Interviewer: The target is Tctex-1 from Oligohymenophorea: MENIEQEVCFQNLKEHVHTLSTQIIQEKIGKKQYNQNEAQNWTNQLCESILKELTKMNKNFKFIVNCLIMQRADCGLNMSGSCFWDNDVDGNVTIKWENQSMIVIINIFACGL

The starting nanobody, numbered sequentially along its chain, is: EVQLVESGGGLVQPGGSLRLSCAASGFTLSPGYAIGWVRRAPGKGEELVARIILYNGKTYYADSVKGRFTISADISKNTAYLQMNSLRVEDTAVYYCAREYLSSLGDWKYDIWGQGTLVTVSS

The predicted pose of the binder on its target:
Amino acid sequence: MENIEQEVCFQNLKEHVHTLSTQIIQEKIGKKQYNQNEAQNWTNQLCESILKELTKMNKNFKFIVNCLIMQRADCGLNMSGSCFWDNDVDGNVTIKWENQSMIVIINIFACGL
Amino acid sequence: EVQLVESGGGLVQPGGSLRLSCAASGFTLSPGYAIGWVRRAPGKGEELVARIILYNGKTYYADSVKGRFTISADISKNTAYLQMNSLRVEDTAVYYCAREYLSSLGDWKYDIWGQGTLVTVSS
């Protein structure tokens, strides 16, 4: 059973998706400091890289990847989402990553094919 | 029952070689993780010897073993390996494999540990 490539229920993939996305964030921007002129490009790169690896990991879902990069400023951020889908199959995971200069939030939504 | 099982340890003379294996049981080696080898010598703390990141194959080695040790993984056999060449007395330790993941702060954490295999290097 432990074959993530064959999985059709997103709940069973969440942990794997979270760890993979965290590694990609760290490798792409982990050593960088927040830079206003580069941040938008980093969000694009993260979305593309994460989506590429998710589709290699499992072919049974449509994936939506959203990325937010915020300069650390001890401010508030509130985010919500609602989905009308199949709760037995579909799902989402939020990855929160940070270094000394910035916070990255990745939202991944997965819908069964 | 999720576990990592090490094998391949033993007694070897300085300059010799050993190949350690780390077989995953109850779970599949996944691209979201890494496998590391950690050693503990008598009277000394733990040292991360090597790590392999599973989705891209990138490796890390402690300075004490660079050029002598090689970590690899064979996903189809659900197993990671540590090839240890040119062994020295200082390499004597219990070697553990562990599954690793990155925390949200960029720190490696270990969530599954093997039981360890003893490597003794002596004349």

All structures and outcomes here are computed predictions, with nothing measured at the bench.

What happens with T28Q and Y55R in the binder?

Designer: A large predicted loss, so the start remains the working design. The original Y55 lies against target L20, Q23, I24, E27 and E53, while T28 hydrogen-bonds to the target's E2 backbone. Arginine may suit that partly hydrophobic patch poorly, but the mutant cannot be placed reliably, and either replacement could be responsible.

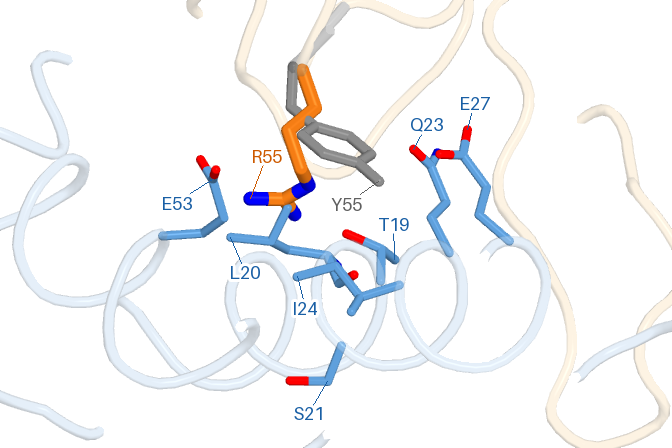
Y55R overlaid on the earlier pose near target L20, I24 and E27, with the old side chain gray, the new one orange and target residues blue. Dashes in these pictures mark polar contacts in a single prediction; the text goes by what most predictions agree on, which may be fewer bonds.

Interviewer: What about S103K and L105Y in CDR3?

Designer: This mutant ranks better and becomes the working design. Leucine rested on target E98; tyrosine reaches G30, W97 and N99, plausibly because its ring covers more surface. Position 103 only grazes target T22 either way. Binder G106 gains a backbone hydrogen bond to target Q26, while S104 loses its own to target E98.

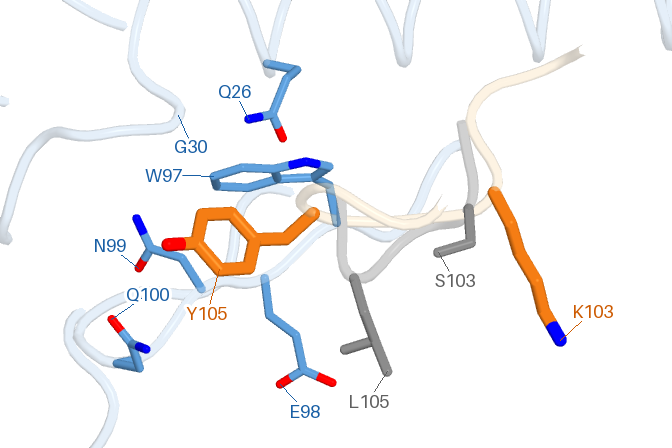
L105Y and S103K, with target G30, W97, E98 and N99.

Interviewer: And T28H with G106D?

Designer: A predicted gain, and both are kept. T28 had come to sit loosely at the target's N-terminus; histidine settles against M1 and N3 there and hydrogen-bonds to the E2 backbone. D106 retains the backbone bond to target Q26, though binder Y55 and N56 lose hydrogen bonds to target E27. Neither replacement can be credited alone.

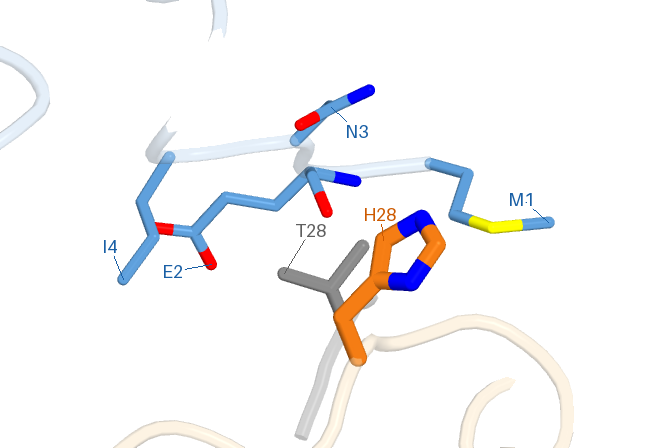
T28H beside target M1, E2, N3 and I4.

Interviewer: How does L102V fare?

Designer: It is predicted to bind much more weakly and is dropped. Leucine spans T22, Q23 and Q26 on the target helix, whereas valine reaches only T22. Both are hydrophobic, so length and shape probably matter.

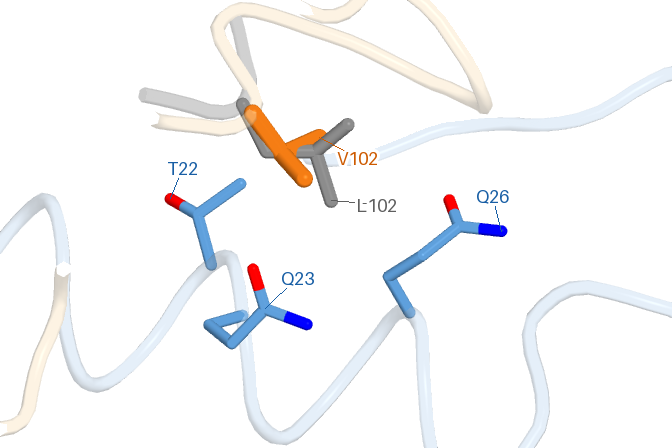
L102V with target T22, Q23 and Q26.

Interviewer: What do I53L and Y105G do?

Designer: The ranking hardly moves, so the working design stands. Glycine gives up the ring's packing against target Q26, G30, W97 and N99. Binder position 53 goes from brushing target Q23 to resting on E27. That might compensate, or the ring may matter less than its contacts suggest.

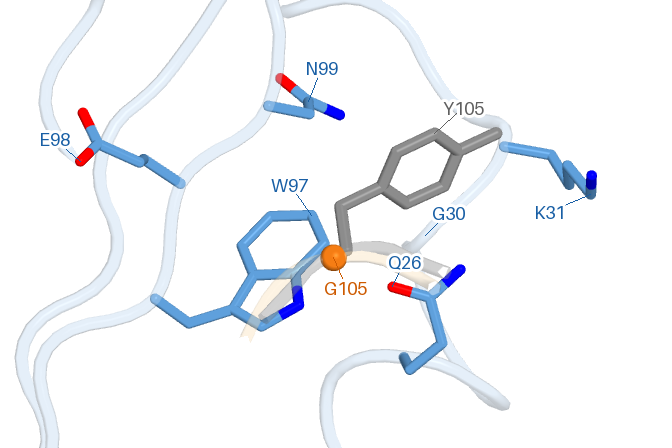
Y105G with target Q26, G30, W97 and N99.

Interviewer: And A34R with Y105N?

Designer: That pair ranks far worse and is discarded. Binder A34 just reaches target Q23, so arginine may crowd the interface, while asparagine removes the aromatic ring. Without a dependable pose, this is conjecture.

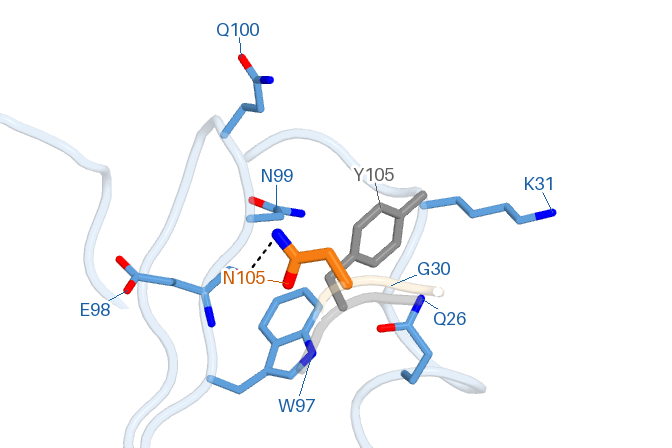
Y105N near target Q26, G30, W97 and N99.

Interviewer: What about H28T with Y105G?

Designer: Essentially no predicted change, and neither is kept. Threonine still meets target N3 and bonds to E2, now backbone to backbone. Glycine sheds the ring's contacts, while binder Y55 regains its hydrogen bond to target E27. The tyrosine at 105 seems dispensable in this setting.

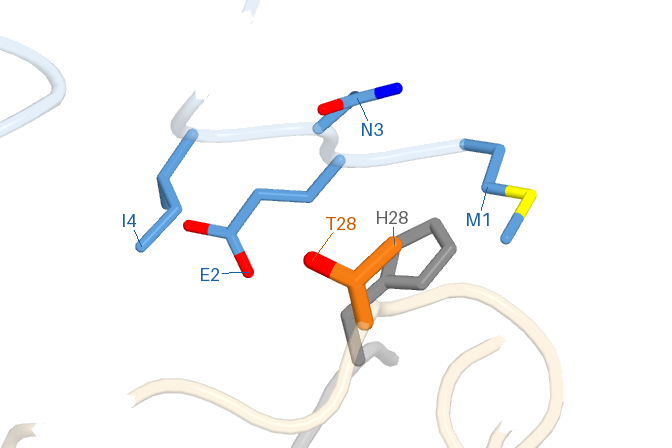
H28T beside target M1, E2 and N3.

Interviewer: What does E100M do?

Designer: It is expected to help and joins the working design. Neither side chain contacts the target steadily, so direct contacts don't explain it. Elsewhere, binder S30 gains packing against target H16 and Y105 a backbone bond with target E98, while packing on target M1 and T22 is lost. Removing the charge may shift how CDR3 sits.

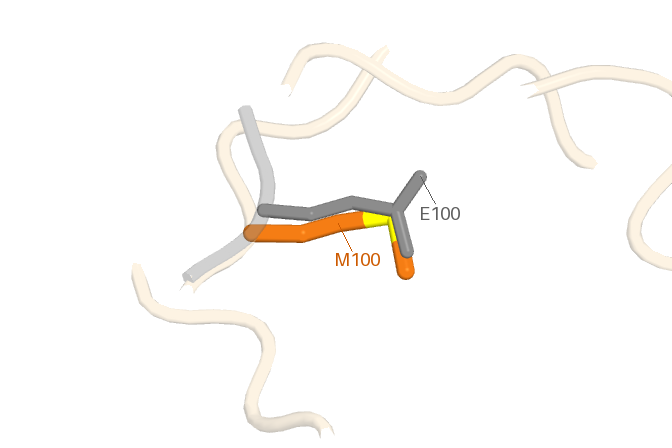
E100M, with no target residue close enough to draw.

Interviewer: How about H28T with Y105I?

Designer: A predicted loss, so both are left behind. Threonine keeps a hydrogen bond to target E2, but isoleucine holds only target W97 from the tyrosine's patch, and binder positions 104 and 105 lose their bonds to target E98. Loosening that region may be the cost.

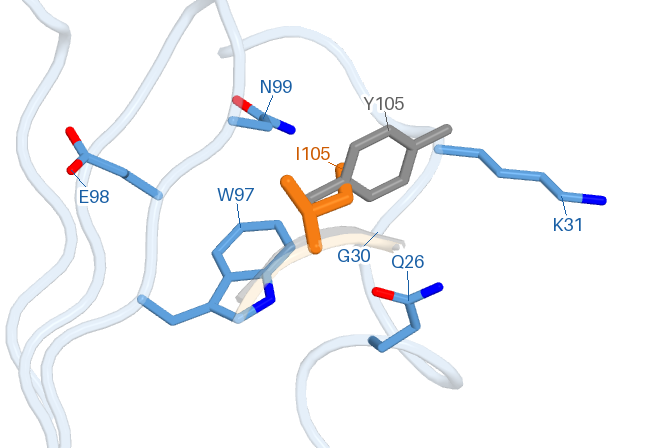
Y105I with target W97, E98 and N99.

Interviewer: And P31K with S104R?

Designer: They are expected to hurt badly and are not adopted. Proline nestled against target I4 and M57; lysine instead puts positive charge near target K56, probably causing repulsion. Arginine loses serine's hydrogen bond to the target's E98 backbone and merely skims T22.

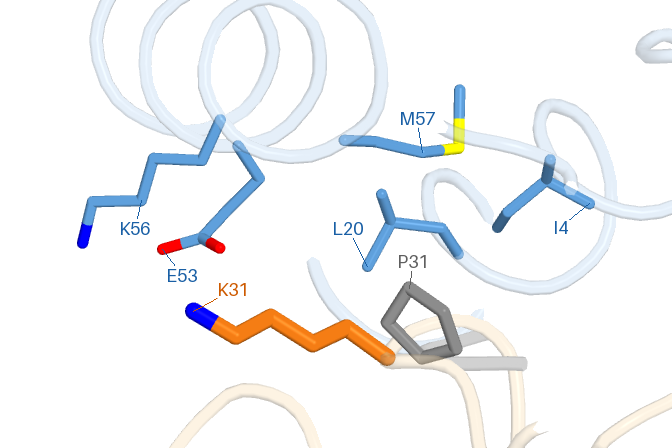
P31K with target I4, K56 and M57.

Interviewer: What comes of S104D and Y105G?

Designer: The mutant ranks worse, leaving the working design unchanged. Aspartate finds no steady partner, glycine loses the ring's packing, and neither bonds to target E98. An acidic side chain may also be unwelcome near that glutamate.

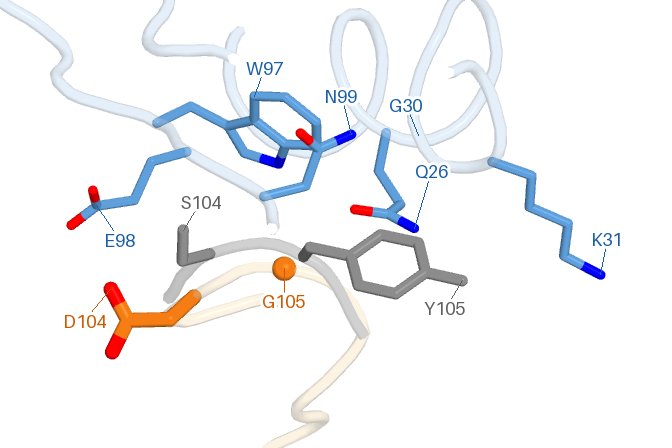
Y105G and S104D with target Q26, W97 and E98.

Interviewer: What about H28N with G32I?

Designer: A large predicted loss, so neither stays. Asparagine loses histidine's hold on target E2 and N3. Glycine's backbone bonded to target T19; isoleucine presses against H16 and T19 and bonds to Q23 instead. Binder S30 and Y33 lose their contacts with target H16 and T19, suggesting that the bulk displaces its neighbours.

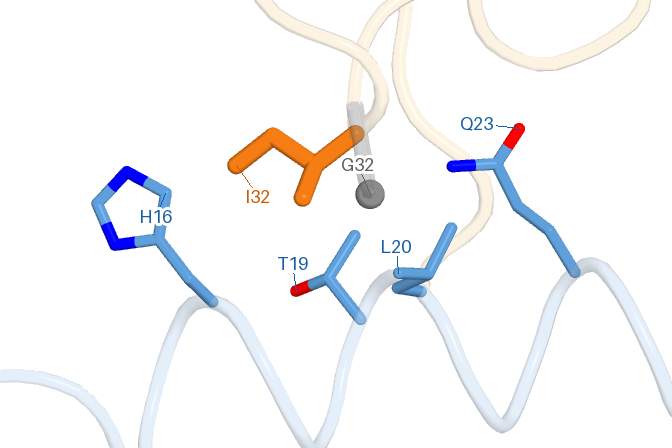
G32I with target H16, T19, L20 and Q23.

Interviewer: And P31R with G32K?

Designer: Predicted binding is far weaker, and the pair is set aside. No reliable pose emerges. Long, positive side chains may fit poorly where proline met hydrophobic target I4 and M57 and glycine approached target T19.

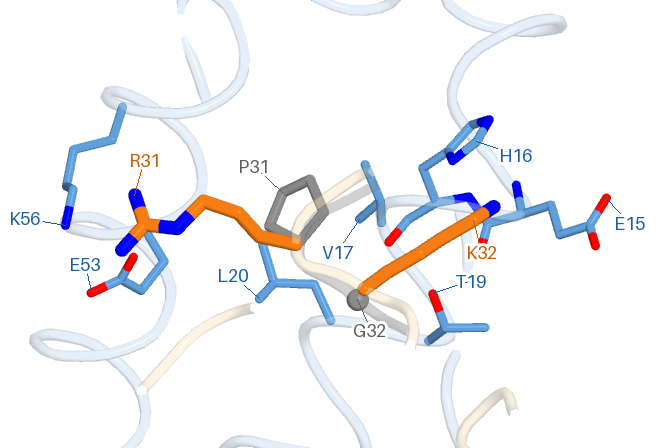
G32K and P31R overlaid on the earlier pose near target H16, T19, L20 and K56.

Interviewer: How do I53T and S104V fare?

Designer: They rank far worse and are dropped. Threonine largely loses isoleucine's packing against target Q23, and valine lacks the hydroxyl that bonded to the target's E98 backbone. Target E27 regains hydrogen bonds from binder Y55 and N56 but loses its salt bridge with K58.

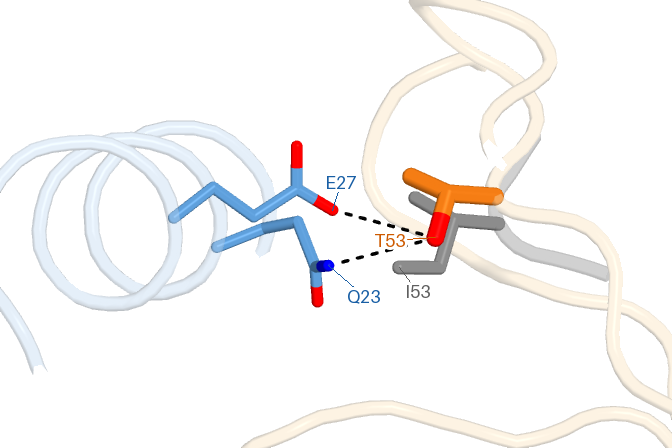
I53T with target Q23 and E27.

Interviewer: What about G32R with K103R?

Designer: These are expected to hurt greatly, so the working design holds. Position 103 stays peripheral. R32 spreads over target E15, H16, T19 and L20 and adds hydrogen bonds, but binder H28 and S30 lose theirs to target E2 and H16. New contacts apparently need not repay a disturbed CDR1.

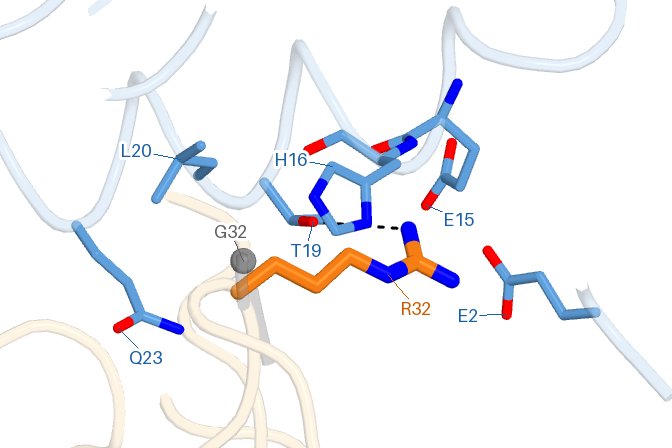
G32R with target E15, H16, T19 and L20.

Interviewer: And G32L with S104K?

Designer: A large predicted loss, and neither is retained. The mutant's placement is too uncertain to read contacts. Leucine may crowd glycine's approach to target T19, and lysine may be unable to reproduce serine's short bond to target E98.

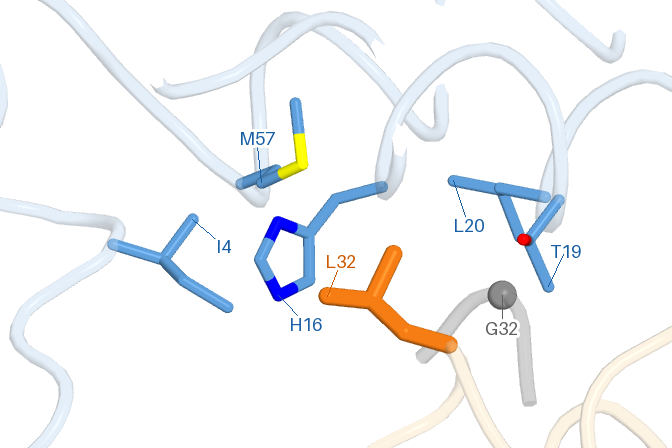
G32L near target H16, T19 and L20.

Interviewer: What does Y33R do?

Designer: It is predicted to bind much more weakly and is rejected. Tyrosine lay against target T19 and hydrogen-bonded to E15; arginine only hydrogen-bonds to T19. Binder S104 also loses its bond to target E98. The ring probably offers a shape that a flexible, charged chain cannot match.

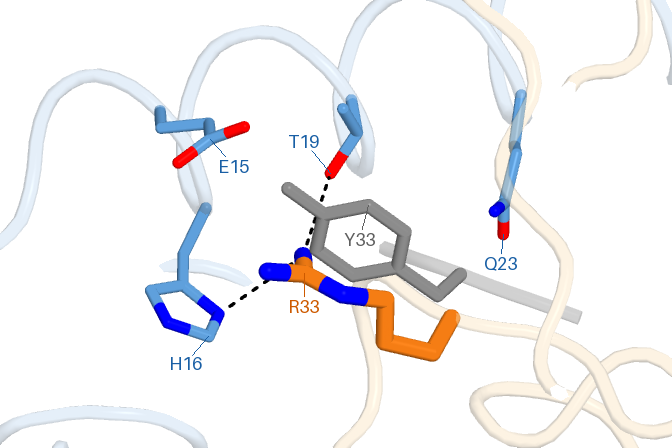
Y33R with target E15, H16, T19 and Q23.

Interviewer: Which design comes out best overall?

Designer: The one carrying T28H, E100M, S103K, L105Y and G106D. It ranks far better than the start, with a confidently modelled interface: EVQLVESGGGLVQPGGSLRLSCAASGFHLSPGYAIGWVRRAPGKGEELVARIILYNGKTYYADSVKGRFTISADISKNTAYLQMNSLRVEDTAVYYCARMYLKSYDDWKYDIWGQGTLVTVSS

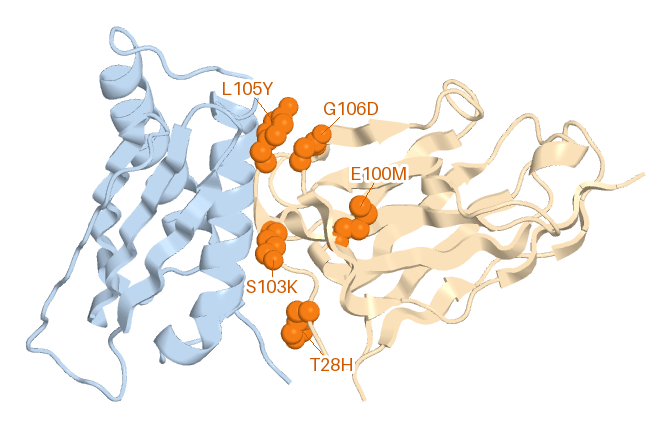
The final complex, with the target pale blue, the binder pale orange and side chains differing from the start as orange spheres.

Interviewer: What does this target want from a binder?

Designer: The predictions favor aromatic and hydrophobic side chains along the target helix from T19 to Q26, supplied by binder Y33, I53, Y55, Y101, L102 and W108. Single replacements support tyrosine at 33 and leucine at 102 most directly. On either side, binder R99 and K58 form salt bridges with target E15 and E27.

They also favor a compact P31 and G32 in the binder, serine at 104 for the target's E98 backbone, and methionine over glutamate at 100. Binder H28 and Y105 extend the interface, though their individual value is uncertain.

The things to avoid are shortening binder L102 and putting arginine at 33. Paired replacements also argue, less conclusively, against bulk at 32, positive charge at 31 or 55, and losing the serine at 104.